Designing a minibinder against a Thalassobaculum lysozyme

A surface built largely from loops poses an awkward chemical problem. Greasy side chains lie beside exposed backbone groups and charges of both signs, and any polar group that a binder covers must give up its water. Such was the site on this lysozyme from Thalassobaculum, whose sequence here may represent just one domain. All the structures and outcomes that follow were computed, and none was measured in an experiment.

The target sequence was: MLITADDYLPIARRFEGDIPWLYLDTVDKVTIGIGHMLPNAAAVGAIPLGRNGQAASDADKQTAYAAVAAATDRALRGAKAFQDLSDLRITPEQSADLFRSKFAEIFAETQRRFKTVGGGFAAWPARVQLATLDMAYNLGPQGLYSGFPTFRTKGLAVRDYQVCAEECRRIGPSPARNAWTRDQFEAAAQEARG

The starting binder, 81 residues long, was: SRYYYLSRHQRNFLRFVQRRIDLEDREDEEEGSSSSSSRRRRQLRLQMRQVIKEIHEAEEEGSSEYEDLLFKLNDLKDELD

Modelled complex:
Amino acid sequence: MLITADDYLPIARRFEGDIPWLYLDTVDKVTIGIGHMLPNAAAVGAIPLGRNGQAASDADKQTAYAAVAAATDRALRGAKAFQDLSDLRITPEQSADLFRSKFAEIFAETQRRFKTVGGGFAAWPARVQLATLDMAYNLGPQGLYSGFPTFRTKGLAVRDYQVCAEECRRIGPSPARNAWTRDQFEAAAQEARG
Amino acid sequence: SRYYYLSRHQRNFLRFVQRRIDLEDREDEEEGSSSSSSRRRRQLRLQMRQVIKEIHEAEEEGSSEYEDLLFKLNDLKDELD
């Protein structure tokens, strides 16, 4: 049985945050909400940014995007450093809707890439699906697939979740995020034995 | 050639770490602090710069050692945090 966006939402919020304003991530990508990265200025038009309960014009969105994109020195100081560059915001409900759309996209692509791996996502325990998806949400689906061959071929493919636990560590994420991921795979390995 | 390039994720990590240690060095020079905490952080940043150099050297030589070095760098970054 496949996991849902609502199964992953609290995990994504914990590790990506839920930021109602435009900011730069650590690699200067304009981002909003729950890790919702915008690939370019054109993408900001689809974001339901507003001011005082009123939808922002496309011109205001472009101005805010440009101001945030230019503020590269703030990227090292976290999302709060961008709070005063623009007064445009999304609501918590708009943030969750953006997340559900991004989840649908990322999950579909990740499922496609892993469809022959250990019987595919629907065949895996829910905690294995969540942890693997969190890795893909962080790394991108291709980044996970190609960058973690032992995790994929000696772990997921043969349902050896102890190998998954040993091979899932990423550079970049907090120790807490890596630990959470490892713990999911270790628990799955324990459950498989028992 | 295929064996020599860092992934996009790995390059992004290196760029972030390099920018962070450059910023902290600049702030350190402006403040002139000589506390034991500041000296420890400077020493850590020096280690990180050396590891970054080794990662680039390993990549140029086609050695897979750069992957282990990336985890070493990440451990140093976590210690700085």

The binder met the target with two helices. Its first helix ran past the target's T26, V27, D28 and L76 and also reached L139 and I171, while its third lay along the target loop from R169 to P175. A script chose the swaps, and each design was compared with the reference, meaning the best design up to that point.

1. Swapping F to Y at position 71 of the binder was predicted to be advantageous. In the third helix, the phenylalanine had rested against the target's R169 and I171. Tyrosine kept both contacts, reached R170 and formed a hydrogen bond to the backbone of R169. The likely benefit was a polar attachment gained without giving up the ring. This design became the reference.

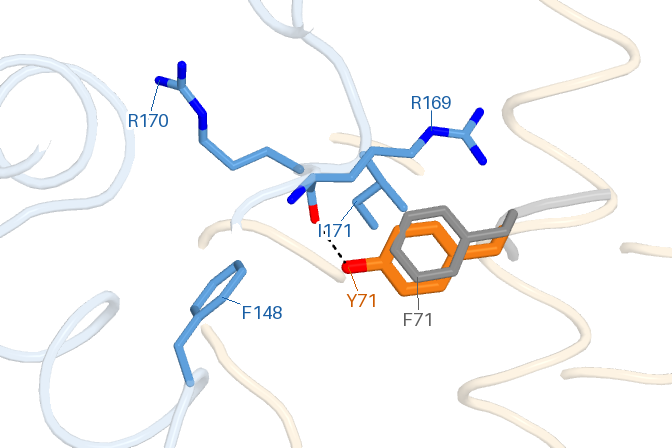
The swap of F to Y at position 71, with the old side chain in gray, the new one in orange, and the target's F148, R169, R170 and I171 in blue. Each close-up shows one of several predicted models, with close polar atoms joined by dashes; the text goes by what most predictions agree on, which may be fewer bonds.

2. Three swaps came together, R to L at position 19, L to P at position 70 and K to R at position 77, and the combination was computed to be strongly unfavorable. No reliable binding arrangement emerged. In the reference, R19 had paired with the target's D28 and hydrogen-bonded to the backbone of T26, L70 had leaned on I171, and K77 had only grazed G172. Leucine can make neither of the polar interactions of R19, and proline tends to break helices, but the blame could not be divided. The reference stayed.

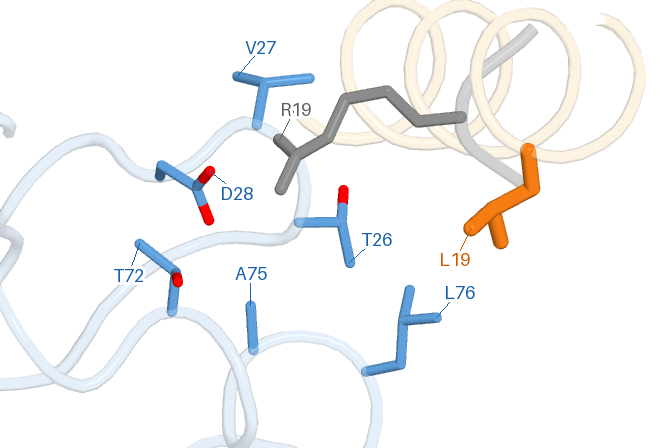
Position 19 changed from R to L, shown with the target's T26, V27, D28, T72, A75 and L76.

3. Changing L to R at position 23 and Y to M at position 71 was predicted to be severely damaging, and the binder could no longer be placed with confidence. L23, in the first helix, had covered the target's L76, so arginine put a charge where two leucines had met. Methionine lacked both the ring and the hydroxyl that Y71 had presented to the R169 loop. Either loss might have been enough, and neither swap was kept.

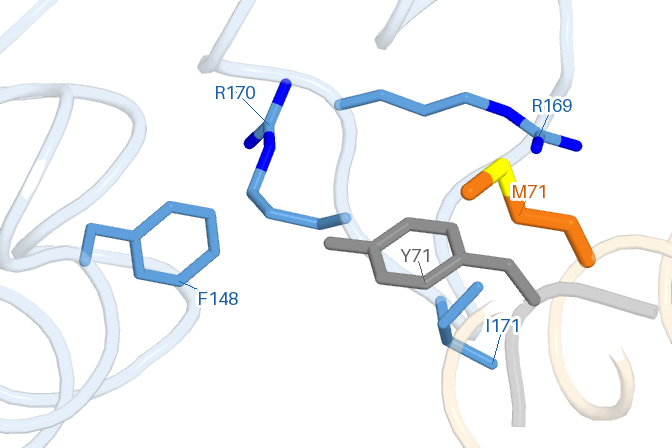
Position 71 changed from Y to M, beside the target's F148, R169, R170 and I171.

4. A single swap, F to E at position 13, was computed to be highly unfavorable. From the first helix, F13 had lain against the target's I171 and G172, and with glutamate there the complex had no dependable structure. An isoleucine and a glycine offer little to repay a carboxylate for losing its water, which probably explained the result. F13 remained.

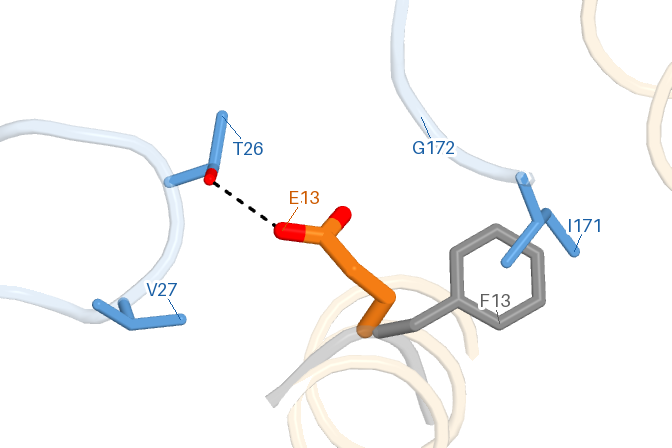
The swap of F to E at position 13, with the target's T26, V27, I171 and G172.

5. The design with R to H at position 19 and N to Y at position 74 was predicted to be very damaging, leaving the binder's placement uncertain. Histidine is shorter than arginine and usually neutral, so it was a poor candidate for the salt bridge to the target's D28. N74 had touched I171 and hydrogen-bonded to the backbone of G172, a close approach that a bulky tyrosine might have disturbed. The two effects could not be separated, and both swaps were dropped.

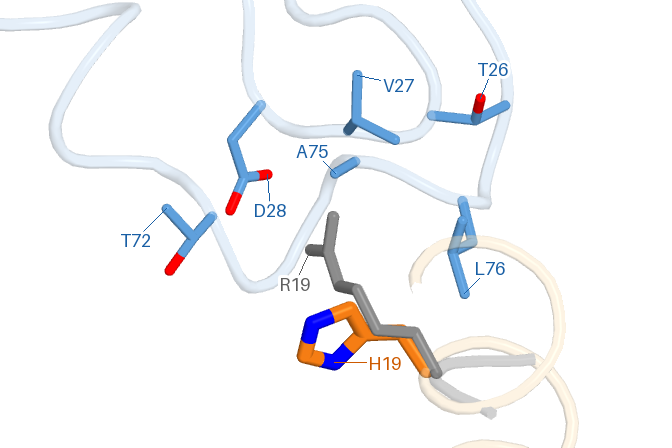
The swap of R to H at position 19, overlaid on the earlier design's pose, with the target's T26, V27, D28, T72, A75 and L76.

6. Replacing L with M at position 70 was computed to be unfavorable. Both side chains sat against the target's I171, so the contacts did not explain the difference. The more flexible methionine may have cost more to hold in place, but that was only a guess. The reference kept its leucine.

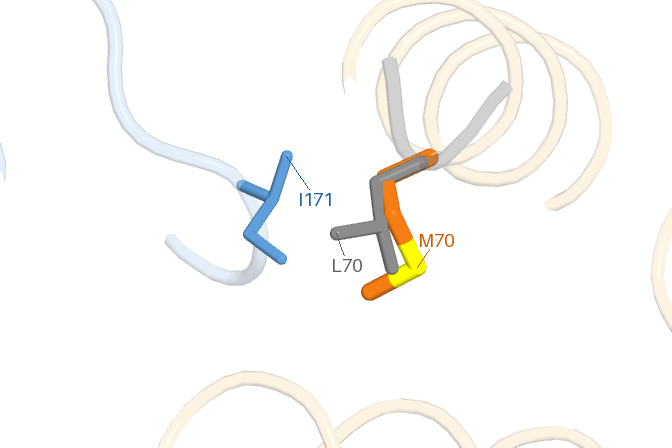
Position 70 changed from L to M, next to the target's I171.

7. Pairing F to Y at position 13 with R to L at position 19 was predicted to be heavily damaging. No trustworthy complex was obtained. Tyrosine added a hydroxyl to the ring that had covered the target's I171 and G172, while leucine removed the groups that had bonded to D28 and the T26 backbone. Every design so far that replaced R19 had fared very badly, which cast suspicion on that loss, although each had carried other swaps too. The reference was unchanged.

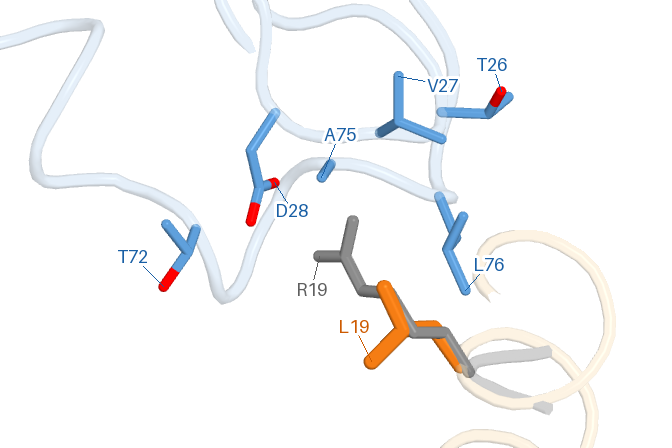
The swap of R to L at position 19, placed on the earlier design's pose among the target's T26, V27, D28, T72, A75 and L76.

8. On its own, Y to I at position 71 was computed to be strongly unfavorable. Isoleucine only brushed the target's R169 and I171, and both the backbone hydrogen bond and the contact with R170 were gone. The binder's Q10 also lost touch with I171. Together with the phenylalanine and methionine designs, this suggested that the position needed the reach and flat face of an aromatic ring, and that being hydrophobic was insufficient. Y71 was retained.

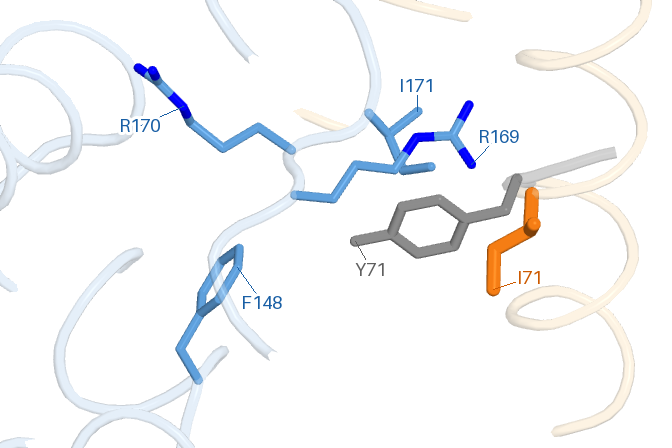
Position 71 changed from Y to I, with the target's F148, R169, R170 and I171.

9. The swap of H to Q at position 9 was predicted to be damaging. Histidine, in the first helix, had touched the target's L139 and I171 and hydrogen-bonded to the I171 backbone. Glutamine kept only the L139 contact, and the neighboring Q10 again parted from I171. Although glutamine can form hydrogen bonds, a rigid ring was apparently better at spanning these two target residues. The swap was not carried forward.

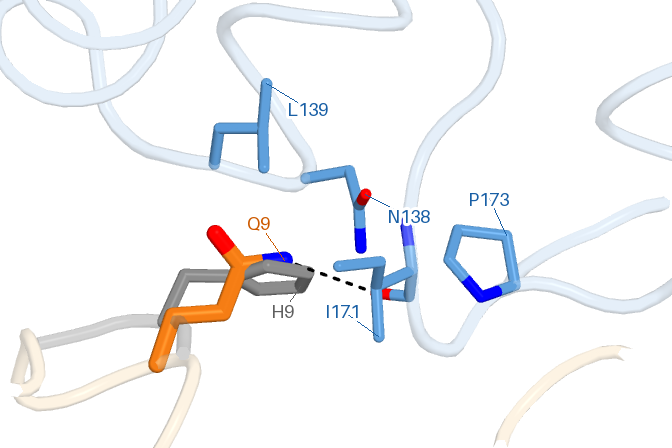
The swap of H to Q at position 9, shown with the target's N138, L139, I171 and P173.

10. Exchanging N for D at position 74 was computed to be favorable. Aspartate has nearly the same shape as asparagine, and it preserved both the contact with the target's I171 and the hydrogen bond to the G172 backbone. It also made a salt bridge with R169, which the binder's D75 had engaged from the start. Adding a complementary charge without adding bulk was the probable gain, and this design became the reference.

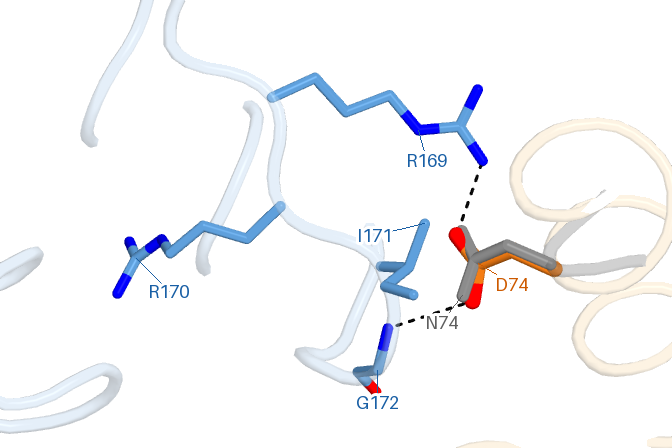
Position 74 changed from N to D, beside the target's R169, R170, I171 and G172.

11. Two neighboring swaps, H to Y at position 9 and Q to N at position 10, were together predicted to be advantageous. Tyrosine kept the contact with the target's L139 and the hydrogen bond to the I171 backbone, and it also lay against N138 and I171. The shorter N10 gave up the steady contact that Q10 had made with I171. Earlier in the helix, the binder's Y5 now met S146, and L6 met G143 and G147. The broader interface plausibly accounted for the gain, though neither swap could be credited alone. Both entered the reference.

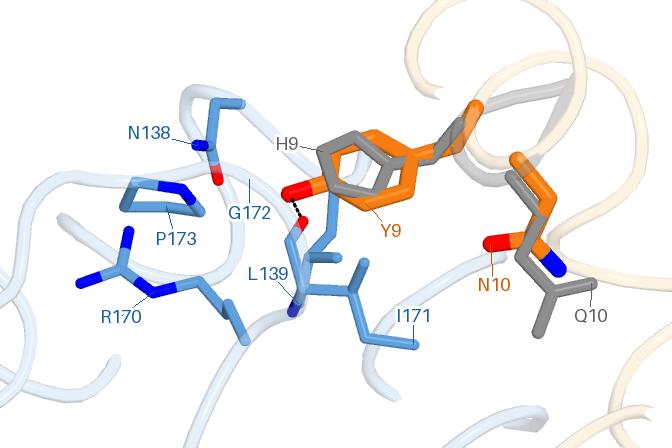
The swaps of H to Y at position 9 and Q to N at position 10, with the target's N138, L139, R170, I171, G172 and P173.

12. Changing S to D at position 37 was predicted to be tolerated, with essentially no difference from the reference. This position belonged to the binder's second helix and had no lasting contact with the target before or after, so the new charge presumably faced solvent. The reference kept its serine.

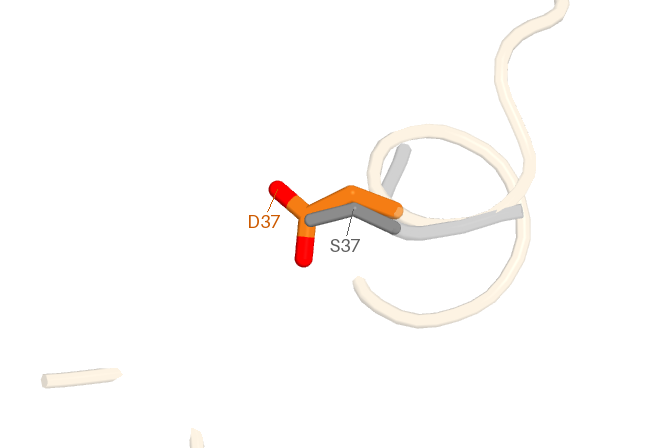
The swap of S to D at position 37, where no target residue was near enough to draw.

13. The charge reversal from K to E at position 77 was computed to be severely unfavorable. In the current reference, this third-helix lysine had hydrogen-bonded to the backbone of the target's G172, whereas the glutamate design had no convincing bound arrangement. Lysine can donate a hydrogen bond to a backbone carbonyl, and a charged glutamate cannot. Crowding another acid beside the binder's D74 and D78 may have hurt as well. K77 stayed.

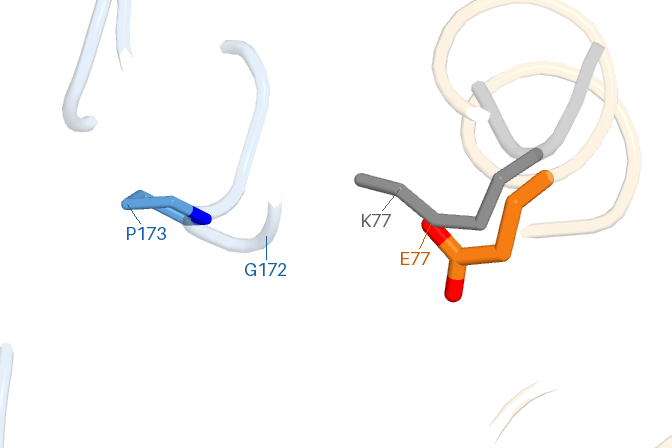
Position 77 changed from K to E, near the target's G172 and P173.

14. A design combining R to F at position 15, F to Y at position 16 and D to N at position 78 was predicted to be advantageous. F15 still lay on the target's V27 but gave up the arginine's hydrogen bond to that residue's backbone and its salt bridge with D28. Y16 kept the contacts with T26 and L76, and N78 kept the one with P175. Elsewhere, the binder's Y9 gained a hydrogen bond to N138, and R19 settled against L76. Closer packing may have outweighed the lost polar bonds, especially with R19 still available to D28, but no swap was tested separately. All three joined the reference.

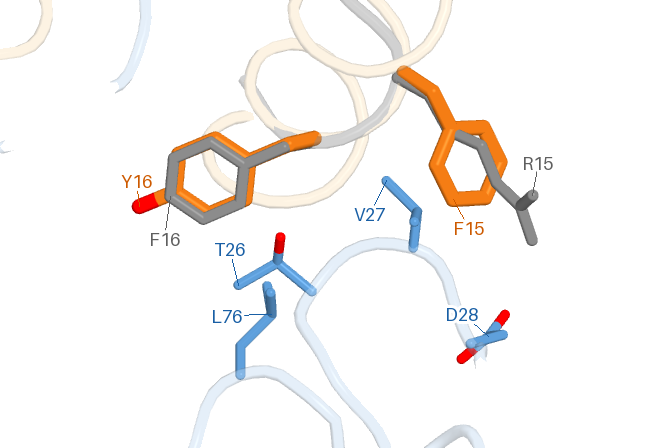
The swaps of R to F at position 15 and F to Y at position 16, with the target's T26, V27, D28 and L76.

15. Swapping N to M at position 10 and Y to Q at position 16 was computed to be strongly unfavorable. Methionine pressed on the target's I171, which asparagine had scarcely reached. Glutamine stayed against T26 and hydrogen-bonded to it, but let go of L76, and the binder's L6 lost its contacts with G143, G147 and F148. The first helix may have been unseated by added bulk at position 10, by the missing ring at position 16, or by both. Neither swap was kept.

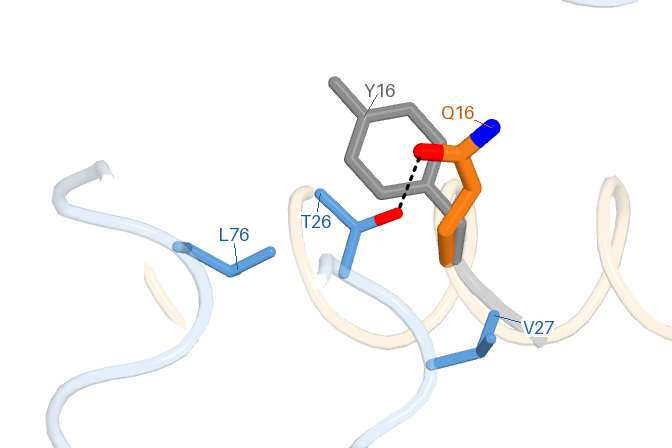
Position 16 changed from Y to Q, shown with the target's T26, V27 and L76.

The best design overall was design 14, which carried Y9, N10, F15, Y16, Y71, D74 and N78. It was predicted to be far more favorable than the starting binder, and its interface was modelled with confidence.

Its sequence was: SRYYYLSRYNRNFLFYVQRRIDLEDREDEEEGSSSSSSRRRRQLRLQMRQVIKEIHEAEEEGSSEYEDLLYKLDDLKNELD

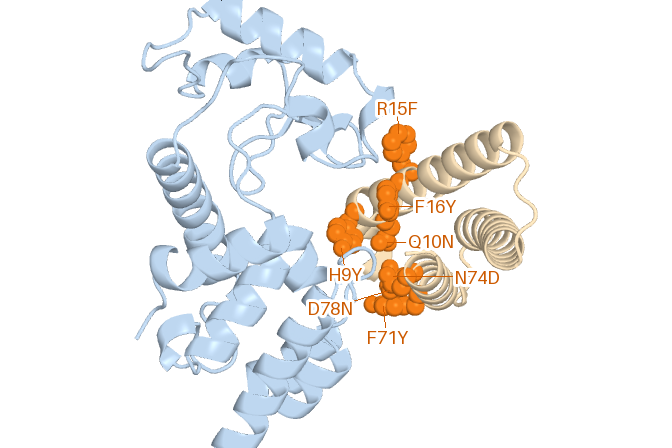
The whole final complex, with the target in pale blue, the binder in pale orange, and the side chains that differ from the start as orange spheres.

What the predictions favored, above all, was a binder that enclosed the target's I171 and bonded to the loop around it. That meant a nonpolar ring at binder position 13, leucine at 70, and tyrosines at 9 and 71 that could both pack and reach the backbone. They also favored a small acid at 74, joining D75 against the target's R169, and lysine at 77 as a donor to G172.

Across the site, the preferred design placed aromatic rings at 15 and 16 over the target's V27, T26 and L76, leucine at 23 against L76, and arginine at 19 facing D28. Its Y5 and L6 covered the target's stretch from Q142 to F148, and it had asparagines at 10 and 78. These preferences were less certain, since those positions were changed only in combination or not at all.

The predictions argued against an acid at 13 or 77, isoleucine at 71, glutamine at 9 and methionine at 70. On the weaker evidence of combined swaps, they also discouraged replacing R19, giving up the ring at 16, or putting proline in the third helix.